User: My target is a bacterial tRNA (guanosine(18)-2'-O)-methyltransferase, possibly just one domain, and my design is a 74-residue minibinder.

Target: MKQRSIKENIKIKGGLRKIKSDYKSDVFLVLDNIRSMYNVGAIFRSAEGARVRRVYLCGITPTPPREKIFKTSLGAVDFVDWEYRKNTVEAIEELKQSGVQIVALEQTNQSVNYKKANYKKPVAIVVGHELKGISSQVLELCDLSVEIPMFGRANSLNVSTSTTVVLYEVLDRLTN

Starting binder: NRREELRREIAFLIEKIQADAGVIASALEPAALLAEDGDDDDDPNYDELLANYIARILARMRRYERRLIRVLAQ

Modelled complex:
């Protein structure tokens, strides 16, 4: 087996773009007070890869344009629709009024394995502060919470890693 | 049919223009929302960074606009 070249990868994506050039998934992301610009940038890269419909940057979450966000997103910011919302609760309420299922990525007394949850399109995945998690007011508005099982000593994964894992599972479930 | 294809292309272009306008509005939110993270104010050329970012988005919006006008002229 051989590693594909950059030119070969561009040709493959060109074919996919011709077939699905305006594709956007039925998945939204809501960043509830994410603190780190590096995590925001990494999440943008994952959102671009998954063709997320919109990213909501809420509260204290840093926004473009920031050099650290540009560096970690590697240009993905320019190709992801995003908006800032000062109040996460208001953003969630608007999504719910539009018929969007709200899924919290958070370990709670009601959380279920992310692979066993019942996802319905359209869906928003809510992720929270690196230390504090998702605020209680936001959790109360969520339709369900999901967690990634942890088999080692660590209690959780980094928020950008967790987001990517759940995002691609949800994307797969909504397209199959 | 051609009418449905035209409608879809027009709707797509309008949606892209609206999304980019939303990004600009969000990027121009007051700086007071950034006071809690010390690193947010550490971009010493922030005004230039912001101007360049908005200029890129506006340029893309102009390309969508020109494409929309061509579609409508058909």
């Amino acid at each position: 087996m051989k590693q594909r070249s950059i030119k070969e990868n561009i040709k493959i994506k060109g074919g996919l773009r011709k077939i699905k050039s305006d594709y956007k998934s039925d998945v939204f992301l809501v960043l509830d007070n994410i603190r780190s610009m590096y995590n925001v940038g990494a999440i943008f890269r994952s959102a671009e890869g998954a063709r997320v419909r919109r990213v909501y940057l809420c509260g204290i979450t840093p926004t473009p344009p920031r050099e650290k966000i540009f560096k970690t997103s590697l240009g993905a910011v320019d190709f992801v629709d995003w908006e800032y919302r000062k109040n996460t609760v208001e953003a969630i309420e608007e999504l719910k009024q539009s018929g969007v299922q709200i899924v919290a990525l958070e370990q709670t007394n009601q959380s279920v394995n992310y692979k066993k949850a019942n996802y319905k399109k359209p869906v928003a995945i809510v992720v929270g502060h690196e230390l504090k998690g998702i605020s209680s007011q936001v959790l109360e508005l969520c339709d369900l919470s999901v967690e990634i099982p942890m088999f080692g000593r660590a209690n959780s994964l980094n928020v950008s890693t967790s987001t990517t894992v759940v995002l691609y599972e949800v994307l797969d479930r909504l397209t199959n | 049919n051609r009418r449905e294809e035209l409608r879809r292309e027009i709707a797509f272009l309008i949606e892209k223009i609206q999304a980019d306008a939303g990004v600009i509005a969000s990027a121009l939110e007051p700086a007071a929302l950034l006071a809690e993270d010390g690193d947010d104010d550490d971009d010493p050329n922030y005004d230039e960074l912001l101007a360049n970012y908005i200029a890129r988005i506006l340029a893309r919006m102009r390309r969508y606009e020109r494409r929309l006008i061509r579609v409508l002229a058909q």

What is the site like?

Model: The binder's two helices meet a target patch of Pro64, Pro65, Phe70, Trp82 and Tyr84, bordered by charged residues including Asp22, Arg66, Asp78 and Asp81. All structures and binding effects here come from computation, not measurement.

User: Do the binder swaps Leu33 to Ala, Asp43 to Glu and Tyr53 to Arg strengthen or weaken the complex?

Model: They are predicted to weaken it. Tyr53, on the second helix, rests against target Pro64, Pro65 and Phe70 and hydrogen-bonds to Trp82. Arginine probably suits that nonpolar surface poorly, though the variant has no reliable pose. The start remains the incumbent, the best design so far.

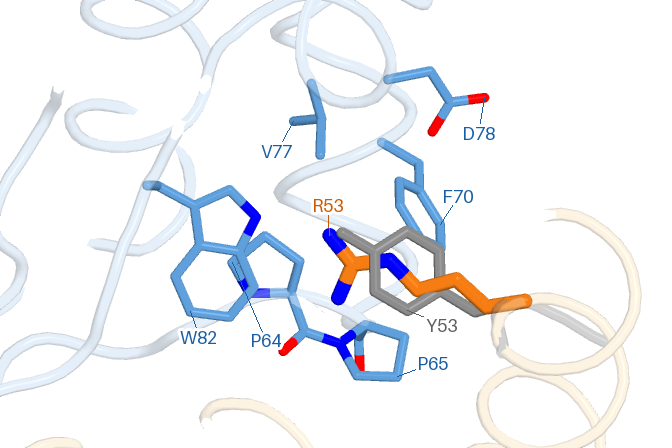
Tyr53 to Arg is overlaid on the earlier pose near target Pro65, Phe70 and Trp82, with the old side chain gray, the new orange and the target blue. In every panel, a dashed line is a polar contact in that particular model; the text counts only contacts that most of the models share.

User: Does Tyr46 to Glu with Leu49 to Asn improve on the incumbent?

Model: No, predicted binding declines. Both original second-helix residues lie against target Pro65 and Arg66, and the leucine also reaches Phe70. The polar replacements likely sacrifice that packing, though their placement is uncertain.

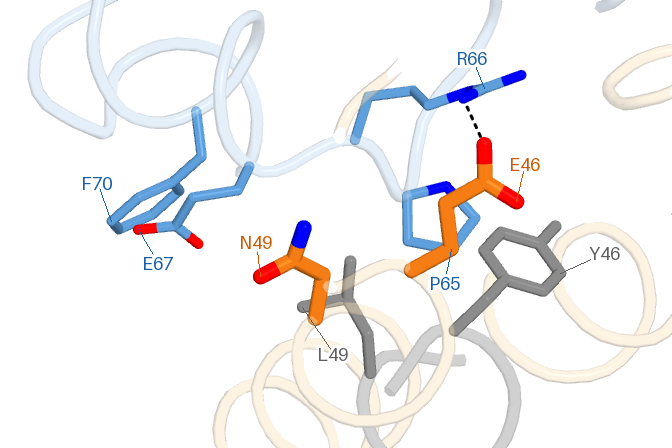
Leu49 to Asn and Tyr46 to Glu appear beside target Pro65, Arg66 and Phe70.

User: Can the variant with Leu33 to Glu and Leu49 to Glu out-bind the incumbent?

Model: No, it is expected to fall short, with no dependable pose. Leu33, on the first helix, has no stable target contact, so the likelier cost is putting a charge where Leu49 meets target Pro65 and Phe70.

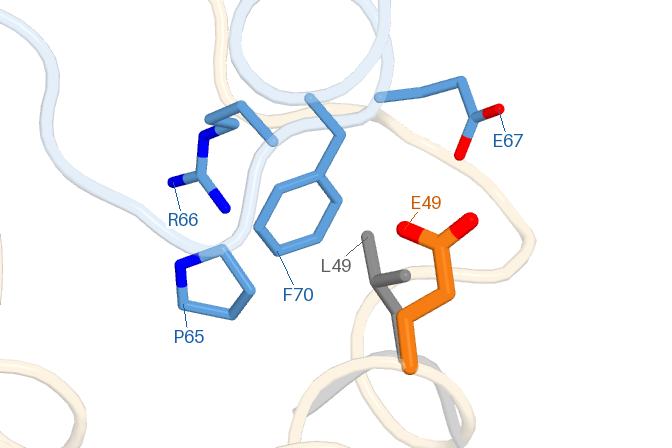
Leu49 to Glu is overlaid on the earlier pose near target Pro65 and Phe70.

User: Is combining Lys16 to Arg, Leu33 to Ile and Asp39 to Pro beneficial, detrimental or neutral?

Model: Detrimental, by prediction. Lys16, on the first helix, sits near the like-charged target Lys24, while Leu33 and loop residue Asp39 lack steady partners. The new pose is unresolved, and the old contacts don't explain the decline.

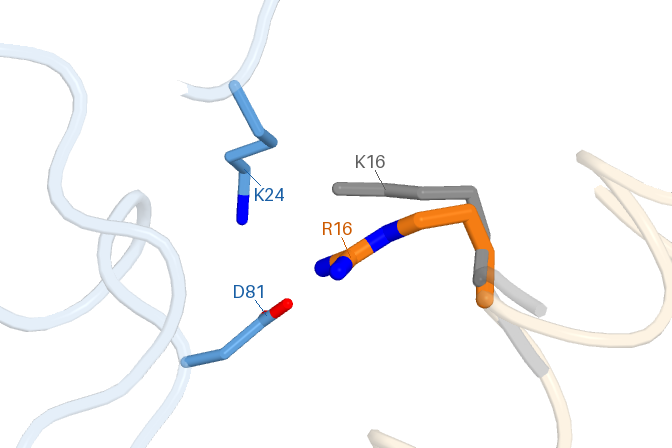
Lys16 to Arg is overlaid on the earlier pose near target Lys24 and Asp81.

User: Do Glu36 to Asp and Leu49 to His strengthen or weaken the complex?

Model: They weaken the modelled complex and leave its pose uncertain. A shorter side chain may lose first-helix Glu36's contact with target Ile60, and histidine may match leucine's nonpolar packing poorly.

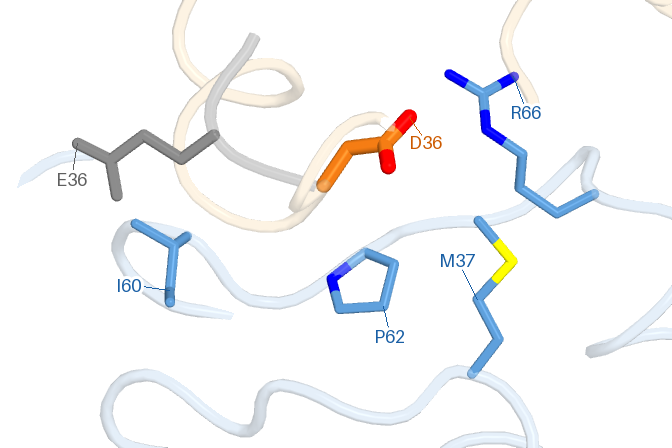
Glu36 to Asp is overlaid on the earlier pose near target Met37 and Ile60.

User: Does Asp43 to Gly with Arg60 to Ile improve binding?

Model: No, computed binding declines. Loop residue Asp43 grazes target Arg66 and Glu67, while second-helix Arg60 hydrogen-bonds to target Asp78's backbone. Isoleucine's side chain cannot make that bond, and glycine may loosen the loop, but no trustworthy pose settles it.

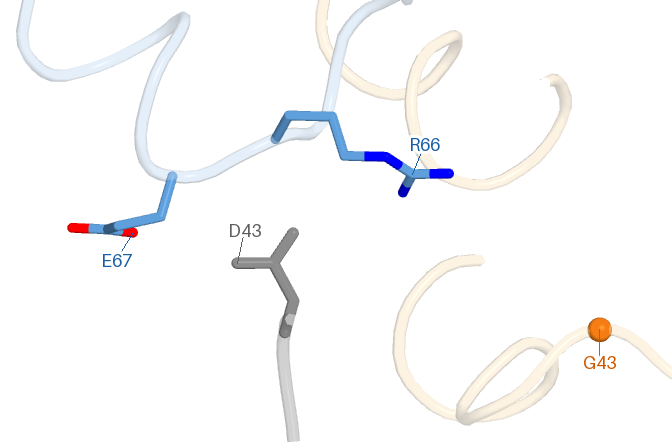
Asp43 to Gly is overlaid on the earlier pose near target Arg66 and Glu67.

User: Can Leu34 to Glu with Leu50 to Ile out-bind the incumbent?

Model: No, it falls short in the prediction, with no clear pose. First-helix Leu34 only brushes target Arg66, whereas second-helix Leu50 sits against target Pro65. Isoleucine's different branching might spoil that fit.

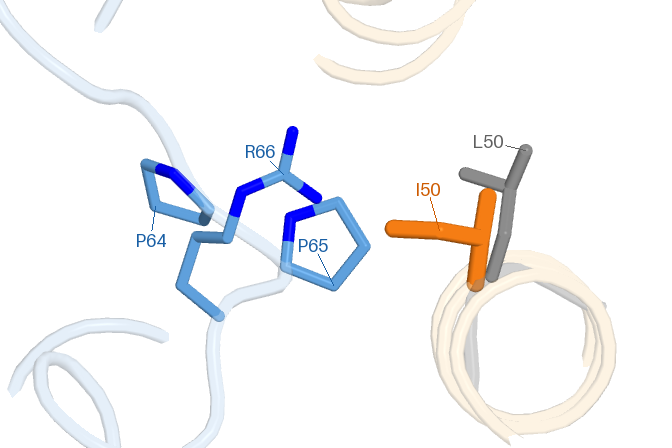
Leu50 to Ile is overlaid on the earlier pose near target Pro65.

User: Which label fits Phe12 to Asn, Val23 to Thr and Pro30 to Arg: beneficial, detrimental or neutral?

Model: Beneficial, by a large predicted margin, making this the incumbent. All three lie on the first helix. Asn12 hydrogen-bonds to target Asp22, where phenylalanine only packed, and Thr23 keeps valine's contact with target Trp82. Pro30 had no steady partner, but Arg30 bonds to the backbone of target Ile60 and Thr61 and lies against Thr63 and Tyr84. Removing proline may also steady the helix. The pose shifts, pairing binder Lys16 with target Asp22, and no single swap can take the credit.

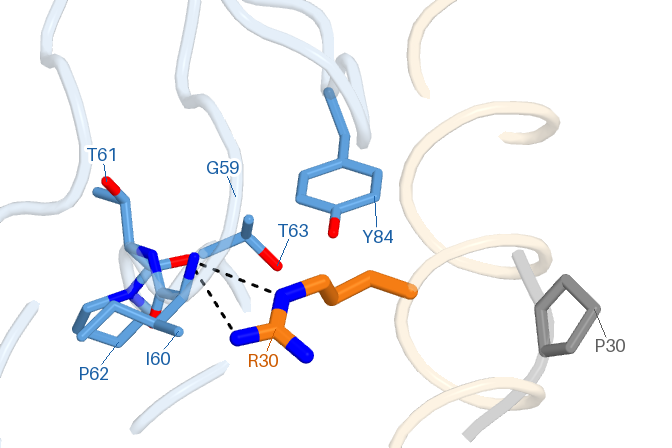
Pro30 to Arg appears near target Ile60, Thr61 and Tyr84, with the old binder overlaid on the new pose.

User: Do Lys16 to Arg and Asp42 to Leu strengthen or weaken that complex?

Model: They strengthen it in the prediction, and both carry forward. Position 16 trades its salt bridge with target Asp22 for one with Asp81, despite nearby Lys24. Loop position 42 leaves target Met37 and skims Arg66. That arginine loses its bridge to binder Asp40 but gains one to Asp39, plus a backbone hydrogen bond from Asp41. Either region could supply the gain.

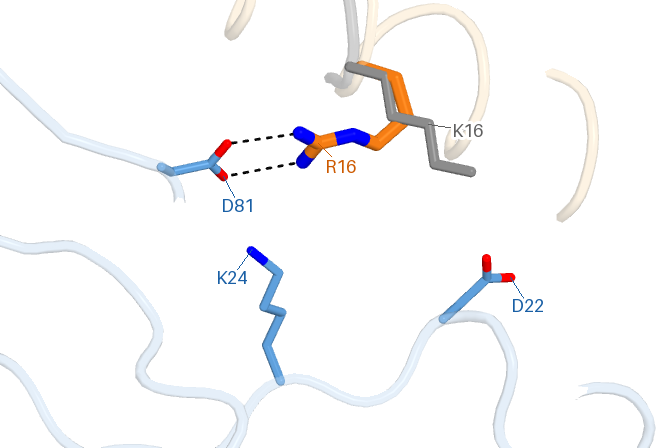
Lys16 to Arg appears with target Asp22, Lys24 and Asp81.

User: Does Leu34 to Tyr with Asp43 to Glu improve on the incumbent?

Model: No, predicted binding is on a par, so neither is kept. Unlike leucine, Tyr34 hydrogen-bonds to target Arg66 and Thr63's backbone. Glu43 preserves aspartate's links to target Arg66 and Glu67's backbone. The added bonds may only repay the cost of shedding water.

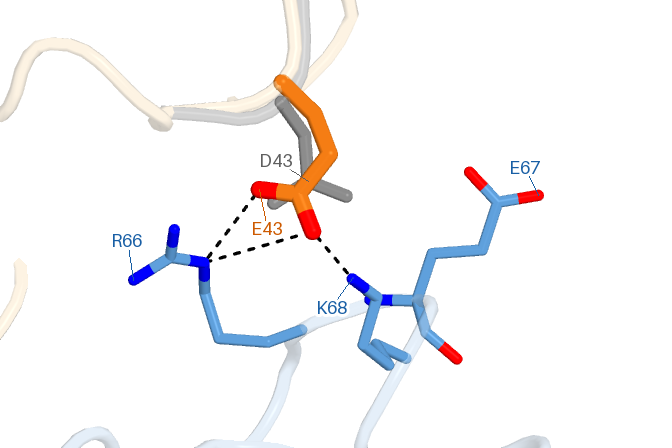
Asp43 to Glu appears with target Arg66, Glu67 and Lys68.

User: Can Leu49 to Lys, Asn52 to Gly and Ile57 to Val together out-bind the incumbent?

Model: No, they are predicted to fall far short. Position 49 grazes target Pro65 and Glu67 either way, and the other two lack steady contacts. Yet binder Asp41 and Asp43 lose their bonds to the target's Arg66 and Glu67 stretch. Glycine may destabilize the second helix and disturb the adjoining loop.

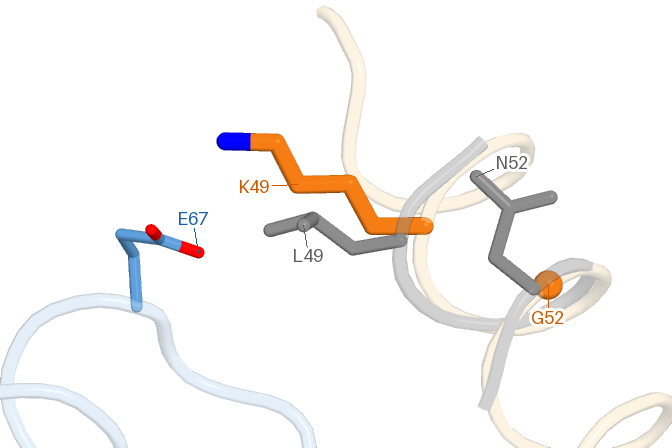
Leu49 to Lys and Asn52 to Gly appear with target Glu67.

User: Is Leu42 to His with Tyr46 to Trp beneficial, detrimental or neutral?

Model: Strongly detrimental, as modelled. Position 42 still skims target Arg66, while position 46 moves from target Arg66 to Pro65. Tryptophan's bulk may fit badly, but these small contact changes hardly explain the drop.

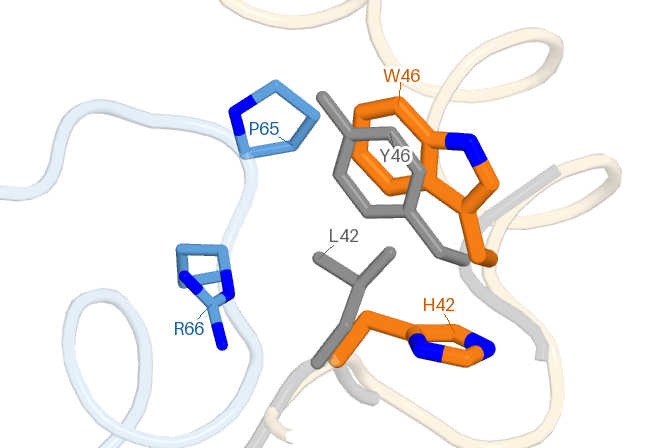
Tyr46 to Trp and Leu42 to His appear with target Pro65 and Arg66.

User: Do Arg30 to Ile and Tyr46 to Asn strengthen or weaken the complex?

Model: They greatly weaken it in the prediction, leaving no reliable pose. Isoleucine cannot reproduce Arg30's hydrogen bonds to target Ile60 and Thr61, and asparagine lacks the ring that lay against target Arg66. Either loss could matter.

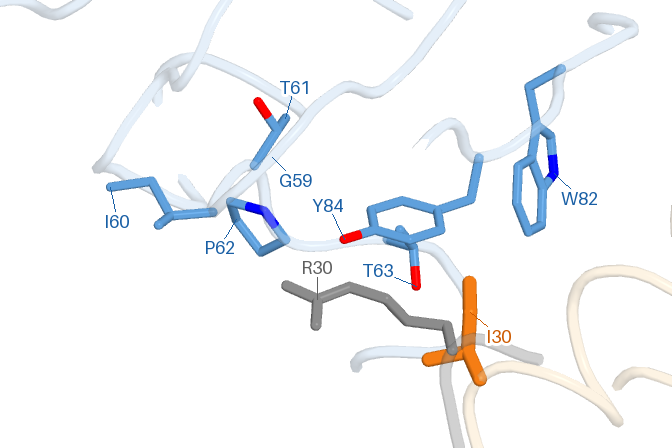
Arg30 to Ile appears with target Ile60, Thr61, Thr63 and Tyr84.

User: Does Asn12 to Arg with Asp43 to Glu improve binding?

Model: No, computed binding is about level, and the incumbent stays. Arg12 gives up the bond to target Asp22 and merely brushes Ser21, suggesting that bond is dispensable. Glu43 keeps the bridge to target Arg66 but approaches the like-charged Glu67.

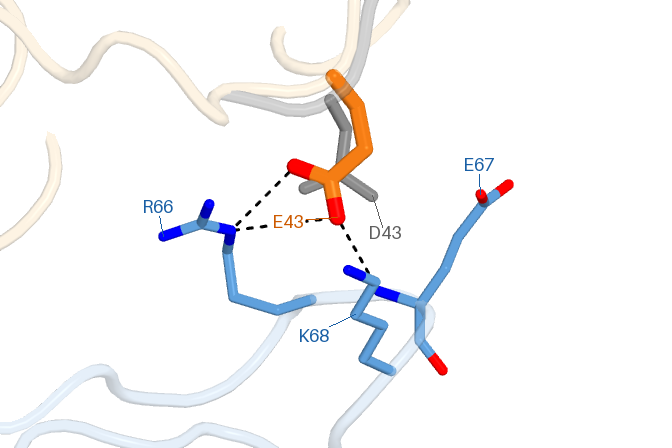
Asp43 to Glu is shown beside target Arg66 and Glu67.

User: Can Asp20 to Ser with Met61 to Lys out-bind the incumbent?

Model: Yes, it is predicted to, and it becomes the incumbent. First-helix Ser20 lightly touches target Asp81, where aspartate had no steady contact; second-helix position 61 has no partner either way. Less negative charge near target Asp81 may help. Binder Glu15 gains a bridge to target Arg53, although binder Arg30 loses its bonds to the target backbone.

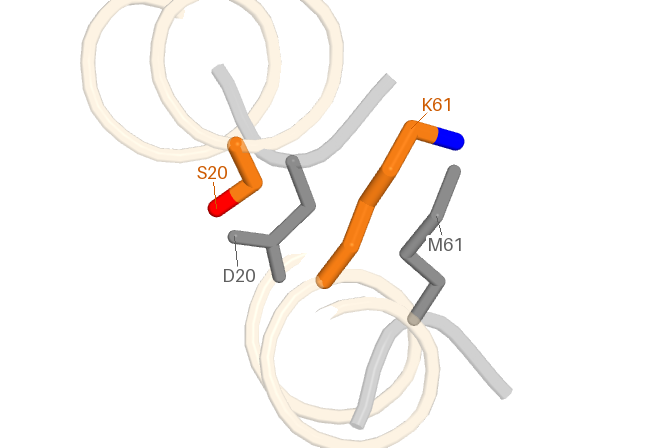
Asp20 to Ser and Met61 to Lys appear with no target residue close enough to draw.

User: How would you label Asn12 to Asp, Ser20 to Met and Arg30 to Tyr?

Model: Detrimental, by prediction. Positions 12 and 20 keep their glancing contacts. Tyr30 still covers target Thr63 and Tyr84 but lacks arginine's hydrogen bond to the latter. Binder Leu49 and Tyr53 also lose their packing against target Phe70, which may contribute.

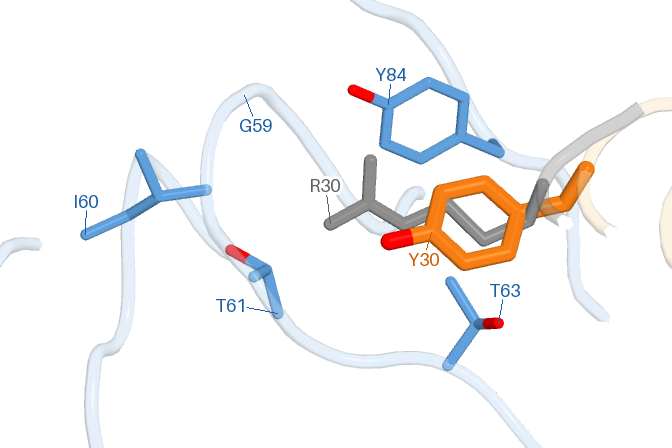
Arg30 to Tyr appears with target Thr63 and Tyr84.

User: Do Asp39 to Val and Val71 to Ala strengthen or weaken the complex?

Model: They are expected to weaken it. Valine cannot keep Asp39's salt bridge to target Arg66, while second-helix position 71 has no steady contact before or after. The pose shifts, also separating binder Glu15 from target Arg53. The lost charge pairs are a plausible cause.

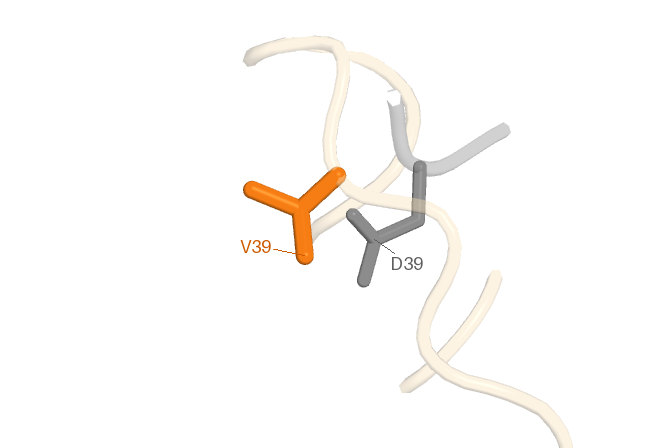
Asp39 to Val appears with the old binder overlaid on the new pose and no target residue close enough to draw.

User: Which design is best overall?

Model: The one carrying Phe12 to Asn, Lys16 to Arg, Asp20 to Ser, Val23 to Thr, Pro30 to Arg, Asp42 to Leu and Met61 to Lys. It is predicted to bind far better than the start, with a confidently modelled interface.

Final binder: NRREELRREIANLIERIQASAGTIASALERAALLAEDGDDDLDPNYDELLANYIARILARKRRYERRLIRVLAQ

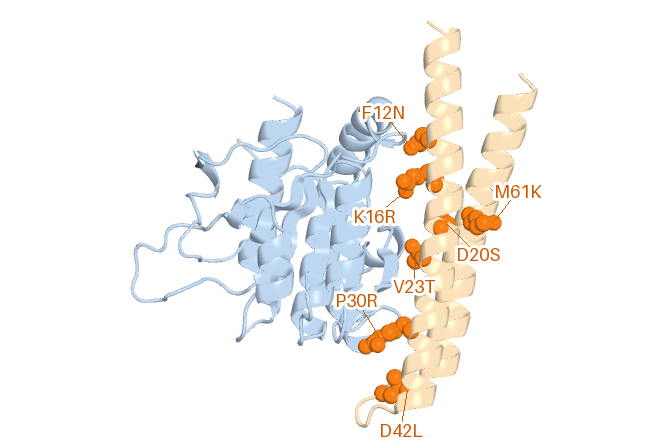
The whole complex shows the target pale blue, the binder pale orange and the changed side chains as orange spheres.

User: What does this target want from a binder?

Model: The predictions favor aromatic and nonpolar side chains on the second helix, with Tyr46, Leu49, Leu50 and Tyr53 covering the target's Pro65 and Phe70 patch, and binder Arg56 and Arg60 engaging target Asp78. On the first helix, they favor small Thr23 and Ser26 against target Trp82, a long hydrogen-bond donor, Arg30, at target Tyr84, and Glu15 and Arg16 opposite target Arg53 and Asp81. In the loop, they favor acids at 39 and 43 around target Arg66.

Because the swaps came in groups, these preferences are inferences. The predictions argue against polar or charged replacements for Leu49, replacing Tyr46, Tyr53 or Arg30, putting glycine in the second helix, and removing the acids that hold target Arg66.